# Mutations in an antibody Fv modelled against a putative pre-16S rRNA nuclease

The target was the putative pre-16S rRNA nuclease of Levilactobacillus brevis.

Target sequence: MKLMGLDVGSRTVGVAVSDALGWTAQGVEIIRINEDEEQFGLDRVGELIASHDVQGFVVGLPKNMNNSLGPRAEASKRYGDMLTARFNLPVDFEDERLTTVEAERMLVEQADTSRRKRKQVIDKLAAGLILQNYLDRHGKLTREK

Starting Fv, with VH and VL each numbered sequentially: VH: EVQLQQSGPELVQPGASVKISCKTSGYGVLFNIVHWVKQSHGKSLEWIGGIFIKRGRTSYKQSFKDKATLTVDKSSSTAYMELNSLTSEDSAVYYCATGNFAYWGQGTLVTVSA VL: DILLTQSPAILSVSPGERVSFSCRASQSVAAELHWFQQRINGSPRLLIEYASTLKSGIPSRFSGSGSGTDFTLTINSVESEDIADYYCQQDHSVPYTFGSGTKLEIK

A model of the two together, with the target as the first chain:
Amino acid sequence: MKLMGLDVGSRTVGVAVSDALGWTAQGVEIIRINEDEEQFGLDRVGELIASHDVQGFVVGLPKNMNNSLGPRAEASKRYGDMLTARFNLPVDFEDERLTTVEAERMLVEQADTSRRKRKQVIDKLAAGLILQNYLDRHGKLTREK
Amino acid sequence: EVQLQQSGPELVQPGASVKISCKTSGYGVLFNIVHWVKQSHGKSLEWIGGIFIKRGRTSYKQSFKDKATLTVDKSSSTAYMELNSLTSEDSAVYYCATGNFAYWGQGTLVTVSA
Amino acid sequence: DILLTQSPAILSVSPGERVSFSCRASQSVAAELHWFQQRINGSPRLLIEYASTLKSGIPSRFSGSGSGTDFTLTINSVESEDIADYYCQQDHSVPYTFGSGTKLEIK
């Protein structure tokens, strides 16, 4: 099952897709949105579904460290509801409490330092890490019949 | 930048084995698949299989399951392909590739003498 | 296995001409079809991913189109450095497969 990972923010949606083997996730695109203007980028998500043959979604869920849902987690759940309503594909969630730290660590380990580091690179990595962590723990959408 | 450096050319006898290395460097290589591709002289490219560096998990094209063995040494970020029971049909250039085929090694020529 | 059929086998054109390479898949690969250039004694070089997305660093004279089973690579004004073999490749289904290739010659 080909999956799309989503890192939903108020101004951007980071997009990643899985490979045909179901082993790895790769960041594909950062969609510009405006949550306050109710511009959620769903038309562009639809185009990416078609071009990558996506069959399900994994949405990052930024829970508070005490496991409660804050405003961003509520927004991510609402985005998940929009995906289900628009595309009629299964949606699952992945806890993303530490993915930004992992993204920054990966940049420090590479030749490209975080000194002047570009938010765009980190946002793409975050979507990729959300989906990669989901694949690694064999989330329910990877256990297809 | 991701870079792939392969081991040098091999001249081997029929029936022998050869092990080709592909040293990977650059960001993200631990989360990538290293693919192996065969190209016989004047022919197209043929996917042999791939190895997930992080887990060591492998997938092979059916025709190569008994011919090729893929391994990885995570500490050196080096992928390996061993070809066994060599025949003249195995003479080719062998490439490693990663990043969904965005990055390729320079190729390793394997020549199986008659 | 998904068979990728490229045509023609050889294209011979003059500098500055527009040229198109065809790749046809034996079954749908959605847009998971990619194009590679291989110069003499060189490794394959990714030009176009996902049918139409130009890779960074690739000249804008290259473009790709298609989905499903019929795909086209186009060079809108051929230059001498474009002398190479061109391959399509799918990663929609395992095993991954490559097309038979098209050789571009410039007279």

Nothing was tested in the laboratory; all structures and effects on binding were computed predictions.

(1) The first candidate carried VH F52Y in CDR-H2, where phenylalanine lay against target Trp23 and Thr24. The modelled interface improved, and the candidate became the incumbent, the basis for further mutation. Tyrosine kept both contacts and added hydrogen bonds to target Gln132 and Asp136. The gain probably came from a hydroxyl that reached polar partners while the ring kept its packing.

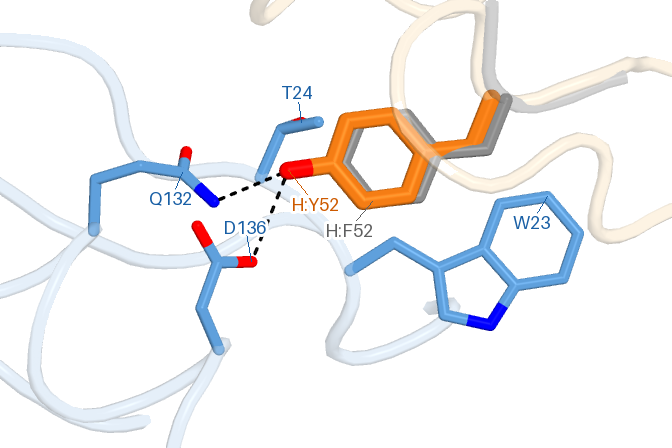
VH F52Y with target Trp23, Thr24, Gln132 and Asp136, showing the old side chain in gray, the new one in orange and target residues in blue. The close-ups each come from a single predicted structure, whose polar contacts are dashed; the text follows the consensus of the predictions, so the two can differ.

(2) VL A31Y replaced a CDR-L1 alanine that touched target Ser51 and shared a backbone-to-backbone hydrogen bond with it. This candidate ranked far lower than the incumbent. Tyrosine contacted target Ala50 and Ser51, but the hydrogen bond disappeared, as did the contact between VL Glu32 and target His52. The bulky ring likely prevented the two backbones from approaching closely.

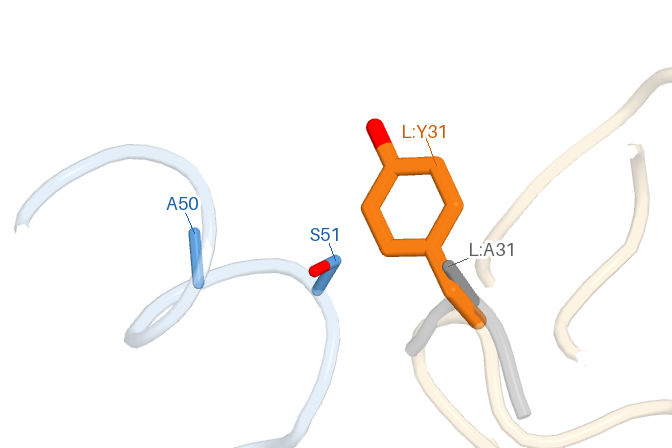
VL A31Y beside target Ala50 and Ser51.

(3) VH Y27D altered a CDR-H1 tyrosine that rested on target Leu107 and Leu125 in the incumbent. Predicted binding hardly changed, and the mutation was not kept. Aspartate touched target Gln110 instead, VH Phe31 lost target Met106, and VL Val94 gained target Ala20. The leucine contacts appeared dispensable, or else their loss was offset.

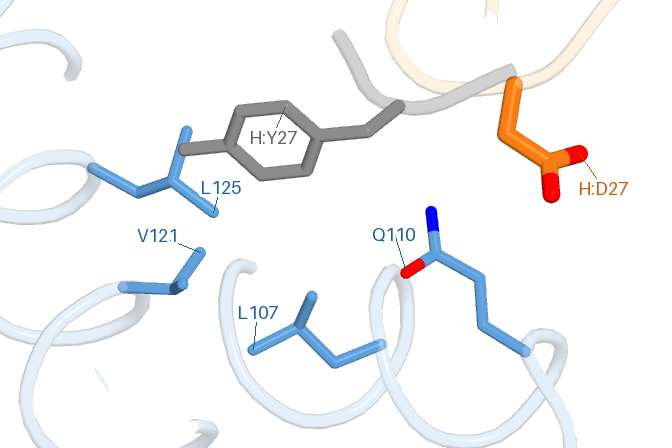
VH Y27D with target Leu107, Gln110, Val121 and Leu125.

(4) VL A31S added a hydroxyl to the alanine whose backbone bonded to target Ser51. The candidate ranked level with the incumbent, which was retained. Serine preserved both the packing and the hydrogen bond, suggesting that small size mattered more here than polarity.

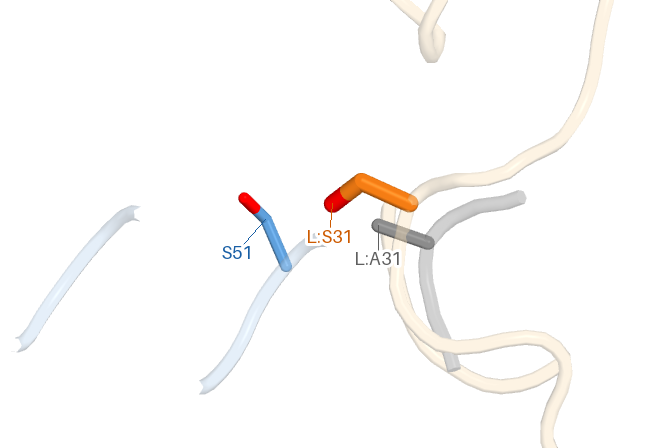
VL A31S next to target Ser51.

(5) This candidate combined VH R57F, VH S59V and VL A30M. Both original VH residues contacted target Trp23, while the VL alanine grazed target Ala50 and Ser51. The combination came out behind in the prediction and was dropped. Both new VH residues still met target Trp23, and the valine also reached Leu21. VL Met30 contacted target Asp53, but VL Ala31 lost its backbone hydrogen bond and VL Glu32 lay near the like-charged Asp53. These VL disturbances may have explained the setback, although the mutations were not separated here.

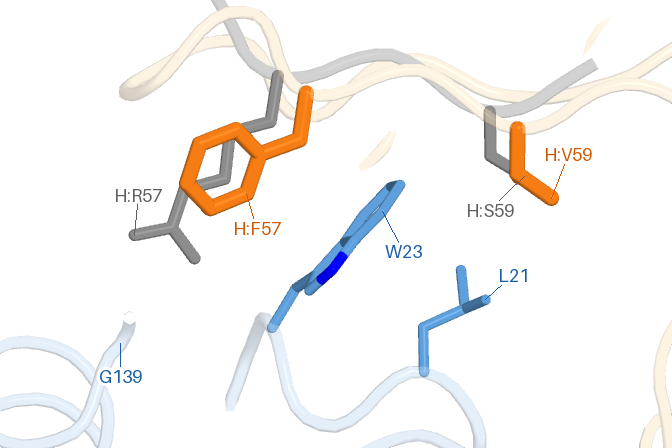
VH R57F and VH S59V with target Leu21, Trp23 and Gly139.

(6) VH F31A, N32H and Y52V were introduced together. VH Phe31 had leaned on target Met106 and Gln132, VH Asn32 had brushed target Thr24, and VH Tyr52 had supplied the packing and hydrogen bonds of candidate 1. The modelled interaction became much weaker, so the incumbent stood. The Fv could not be placed reliably on the target, leaving the new contacts unknown. Removal of two aromatic rings was a plausible cause, but no single mutation could be blamed.

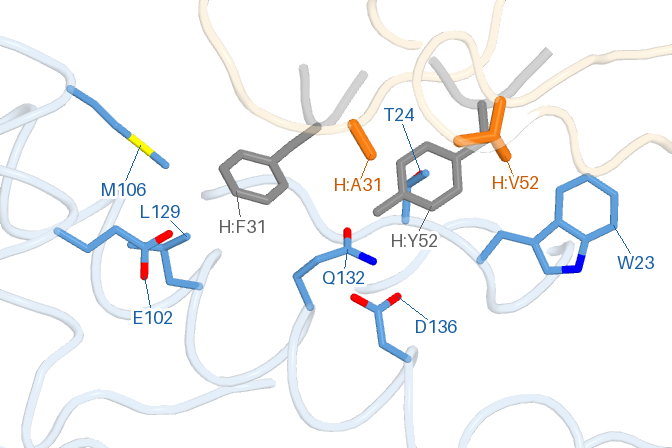
VH Y52V and VH F31A with target residues including Trp23, Thr24, Met106, Gln132 and Asp136.

(7) VH F31N, VH R57D and VL Y50F formed the next candidate. On the target, the phenylalanine had contacted Met106 and Gln132, the arginine Trp23, and the tyrosine His52. The set was predicted to boost binding, and all three mutations entered the incumbent. VH Asn31 retained only target Gln132, and VH Asp57 stayed on target Trp23. VL Phe50 touched target Gln26, Val28 and His52, while framework VL Glu49 gained a hydrogen bond to that glutamine. Closer engagement of target Gln26 may have helped, but the credit belonged to the set as a whole.

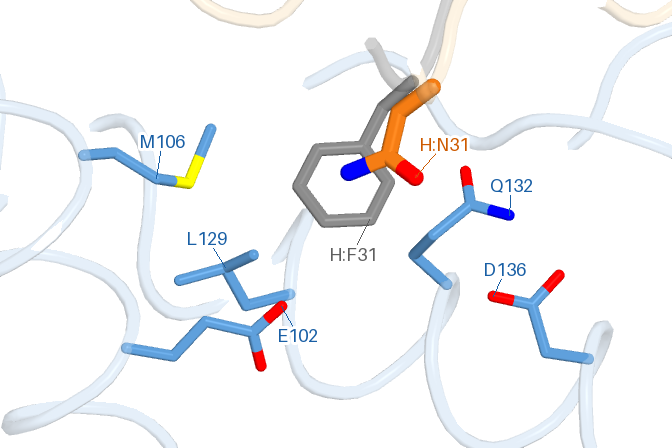
VH F31N among target Glu102, Met106, Leu129, Gln132 and Asp136.

(8) VH G26V and G28P were paired with VL Y96G. VH Gly26 had no persistent target contact, VH Gly28 skimmed target Met106, and VL Tyr96 lay on target Ala20. The ranking was essentially unchanged, and none was carried forward. No new residue engaged the target consistently, but VL Val94 picked up target Ala20, perhaps compensating for the missing ring.

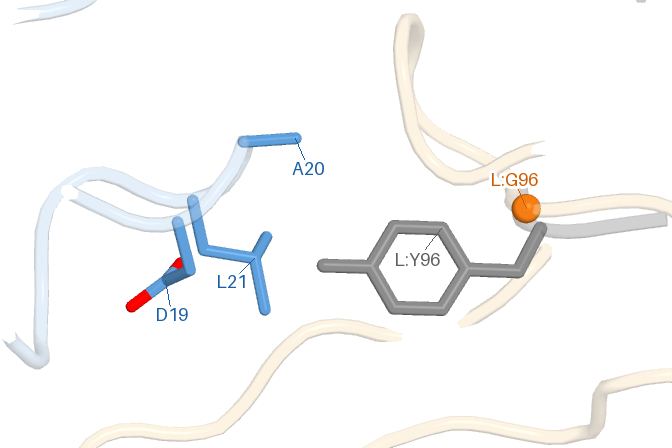
VL Y96G near target Asp19, Ala20 and Leu21.

(9) VH Y27F removed the hydroxyl from a tyrosine that now contacted target Met106 and Gln110. The modelled interface neither improved nor deteriorated, and tyrosine stayed. Phenylalanine kept only the methionine contact. Together with candidate 3, this suggested a permissive position.

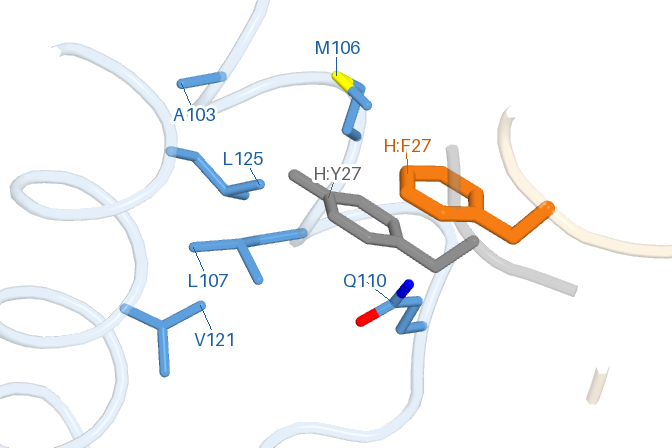
VH Y27F with target residues including Met106, Leu107 and Gln110.

(10) VH S59V, this time alone, replaced the serine lying against target Trp23. It roughly tied with the incumbent in the prediction and was not adopted. Valine again touched target Leu21 and Trp23, so the extra hydrophobic contact seemed to offer little. The result also hinted that this mutation had not caused the decline in candidate 5, although the background differed.

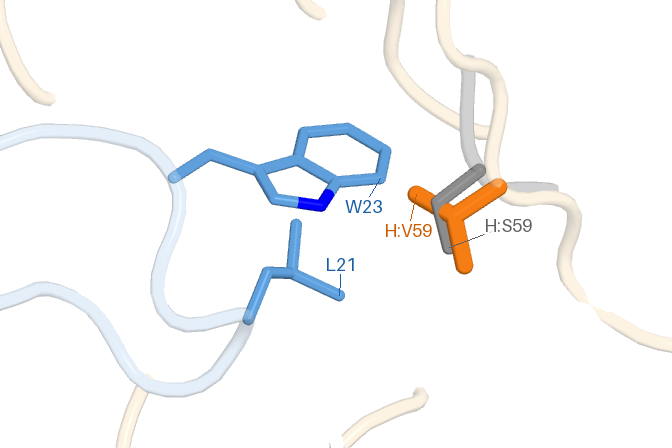
VH S59V beside target Leu21 and Trp23.

(11) VL D91P changed a CDR-L3 aspartate that was in marginal contact with target Ala20. The candidate came out ahead in the prediction and became the incumbent. Proline was equally peripheral, although VL Val94 gained a contact with target Ala20. That contact had also appeared in candidates 3 and 8 without net benefit, so contacts alone did not explain the result. Proline may have stiffened the loop or removed an unfavorable charge.

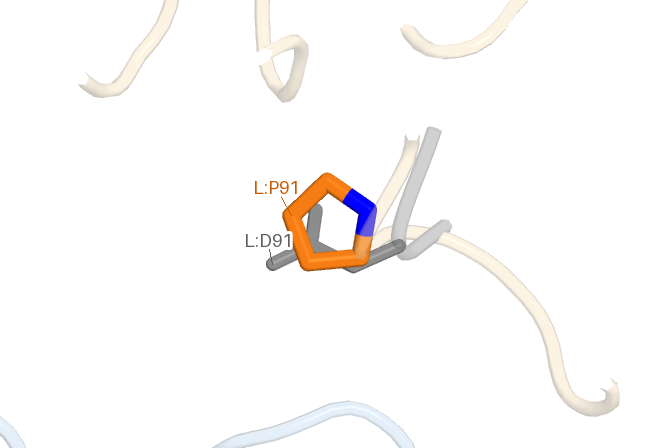
VL D91P, with no target residue near enough to be drawn.

(12) VH R55E reversed a charge in CDR-H2. The arginine had hydrogen-bonded to the backbone of target Asp136, rested on target Lys140, and bonded through its own backbone to the like-charged target Arg143. Predicted binding stayed about the same, and arginine was retained. Glutamate formed a salt bridge with target Arg143 but sat near the acidic Asp136, apparently exchanging one repulsion for another.

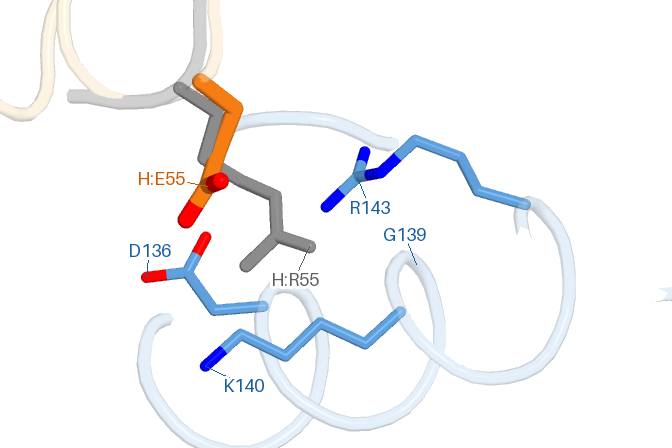
VH R55E with target Asp136, Gly139, Lys140 and Arg143.

(13) VH Y27F, VH S59N and VL A30P were made together. On the target, the tyrosine had contacted Met106 and Gln110 and the serine Trp23, while the alanine had only grazed Ala50, Ser51 and Asp53. The candidate ranked about even with the incumbent and was set aside. VH Phe27 touched target Met106, Leu107 and Gln110, VH Asn59 met target Leu21 and Trp23, and VL Pro30 lay on target Ser51. However, VH Asp57 lost the salt bridge it had by then formed with target Arg143, possibly cancelling the added packing.

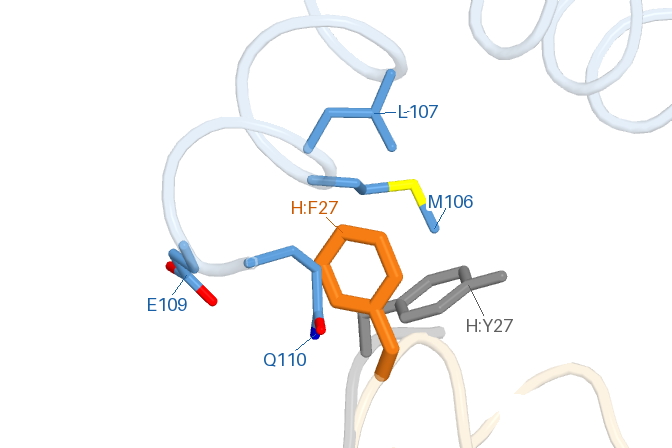
VH Y27F alongside target Met106, Leu107, Glu109 and Gln110.

(14) VH N31Q lengthened the amide side chain that rested on target Gln132. The modelled interaction was about as strong as before, and asparagine remained. Glutamine made only glancing contacts with target Thr24, Gln132 and Asp136. VL Glu32 gained a hydrogen bond to target His52, while target Arg143 lost both its packing with VH Asp57 and its proximity to the charge of VH Arg55. These shifts may have balanced out.

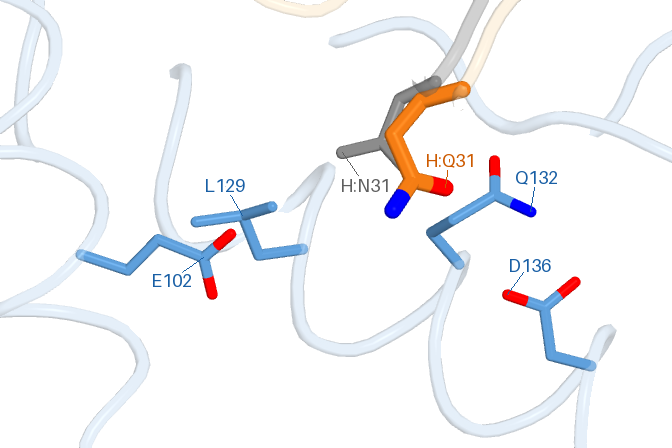
VH N31Q with target Glu102, Leu129, Gln132 and Asp136.

Candidate 11 was the best overall and ranked far higher than the starting Fv. It carried VH F31N, F52Y and R57D with VL Y50F and D91P, and its interface was predicted with confidence.

Final sequence: VH: EVQLQQSGPELVQPGASVKISCKTSGYGVLNNIVHWVKQSHGKSLEWIGGIYIKRGDTSYKQSFKDKATLTVDKSSSTAYMELNSLTSEDSAVYYCATGNFAYWGQGTLVTVSA VL: DILLTQSPAILSVSPGERVSFSCRASQSVAAELHWFQQRINGSPRLLIEFASTLKSGIPSRFSGSGSGTDFTLTINSVESEDIADYYCQQPHSVPYTFGSGTKLEIK

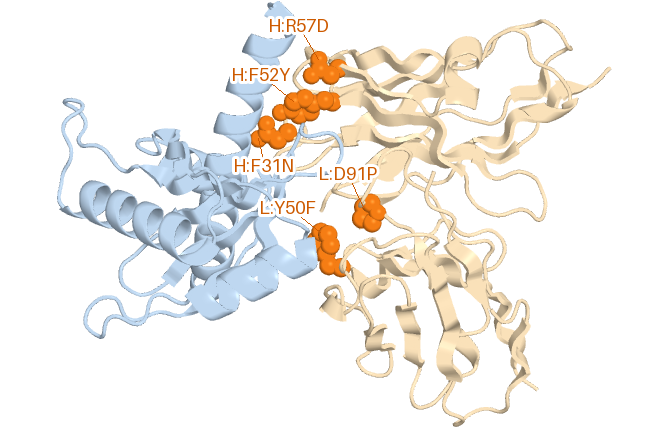
The final complex, with the target in pale blue, the Fv in pale orange and side chains that differ from the start as orange spheres.

The predictions favored a tyrosine at VH 52, which joined VH Ile33 against target Trp23 and Thr24 while hydrogen-bonding to target Gln132 and Asp136. Nearby, complementary charges paired VH Lys54 with target Asp136 and VH Asp57 with target Arg143. VH Asn31, VH Asp57 and VL Phe50 were favored as a group, with VL Phe50, VL Glu49 and VH Asn100 converging on target Gln26. The predictions also preferred proline at VL 91 and a small residue at VL 31, which preserved the backbone bond to target Ser51 beside the salt bridge from VL Glu32 to target Lys2.

VH 27, 55 and 59 tolerated the single substitutions tried, without predicted gain. The changes to avoid were bulk at VL 31, possibly also at VL 30, and a combined change at VH 31, 32 and 52 that stripped out both aromatic rings.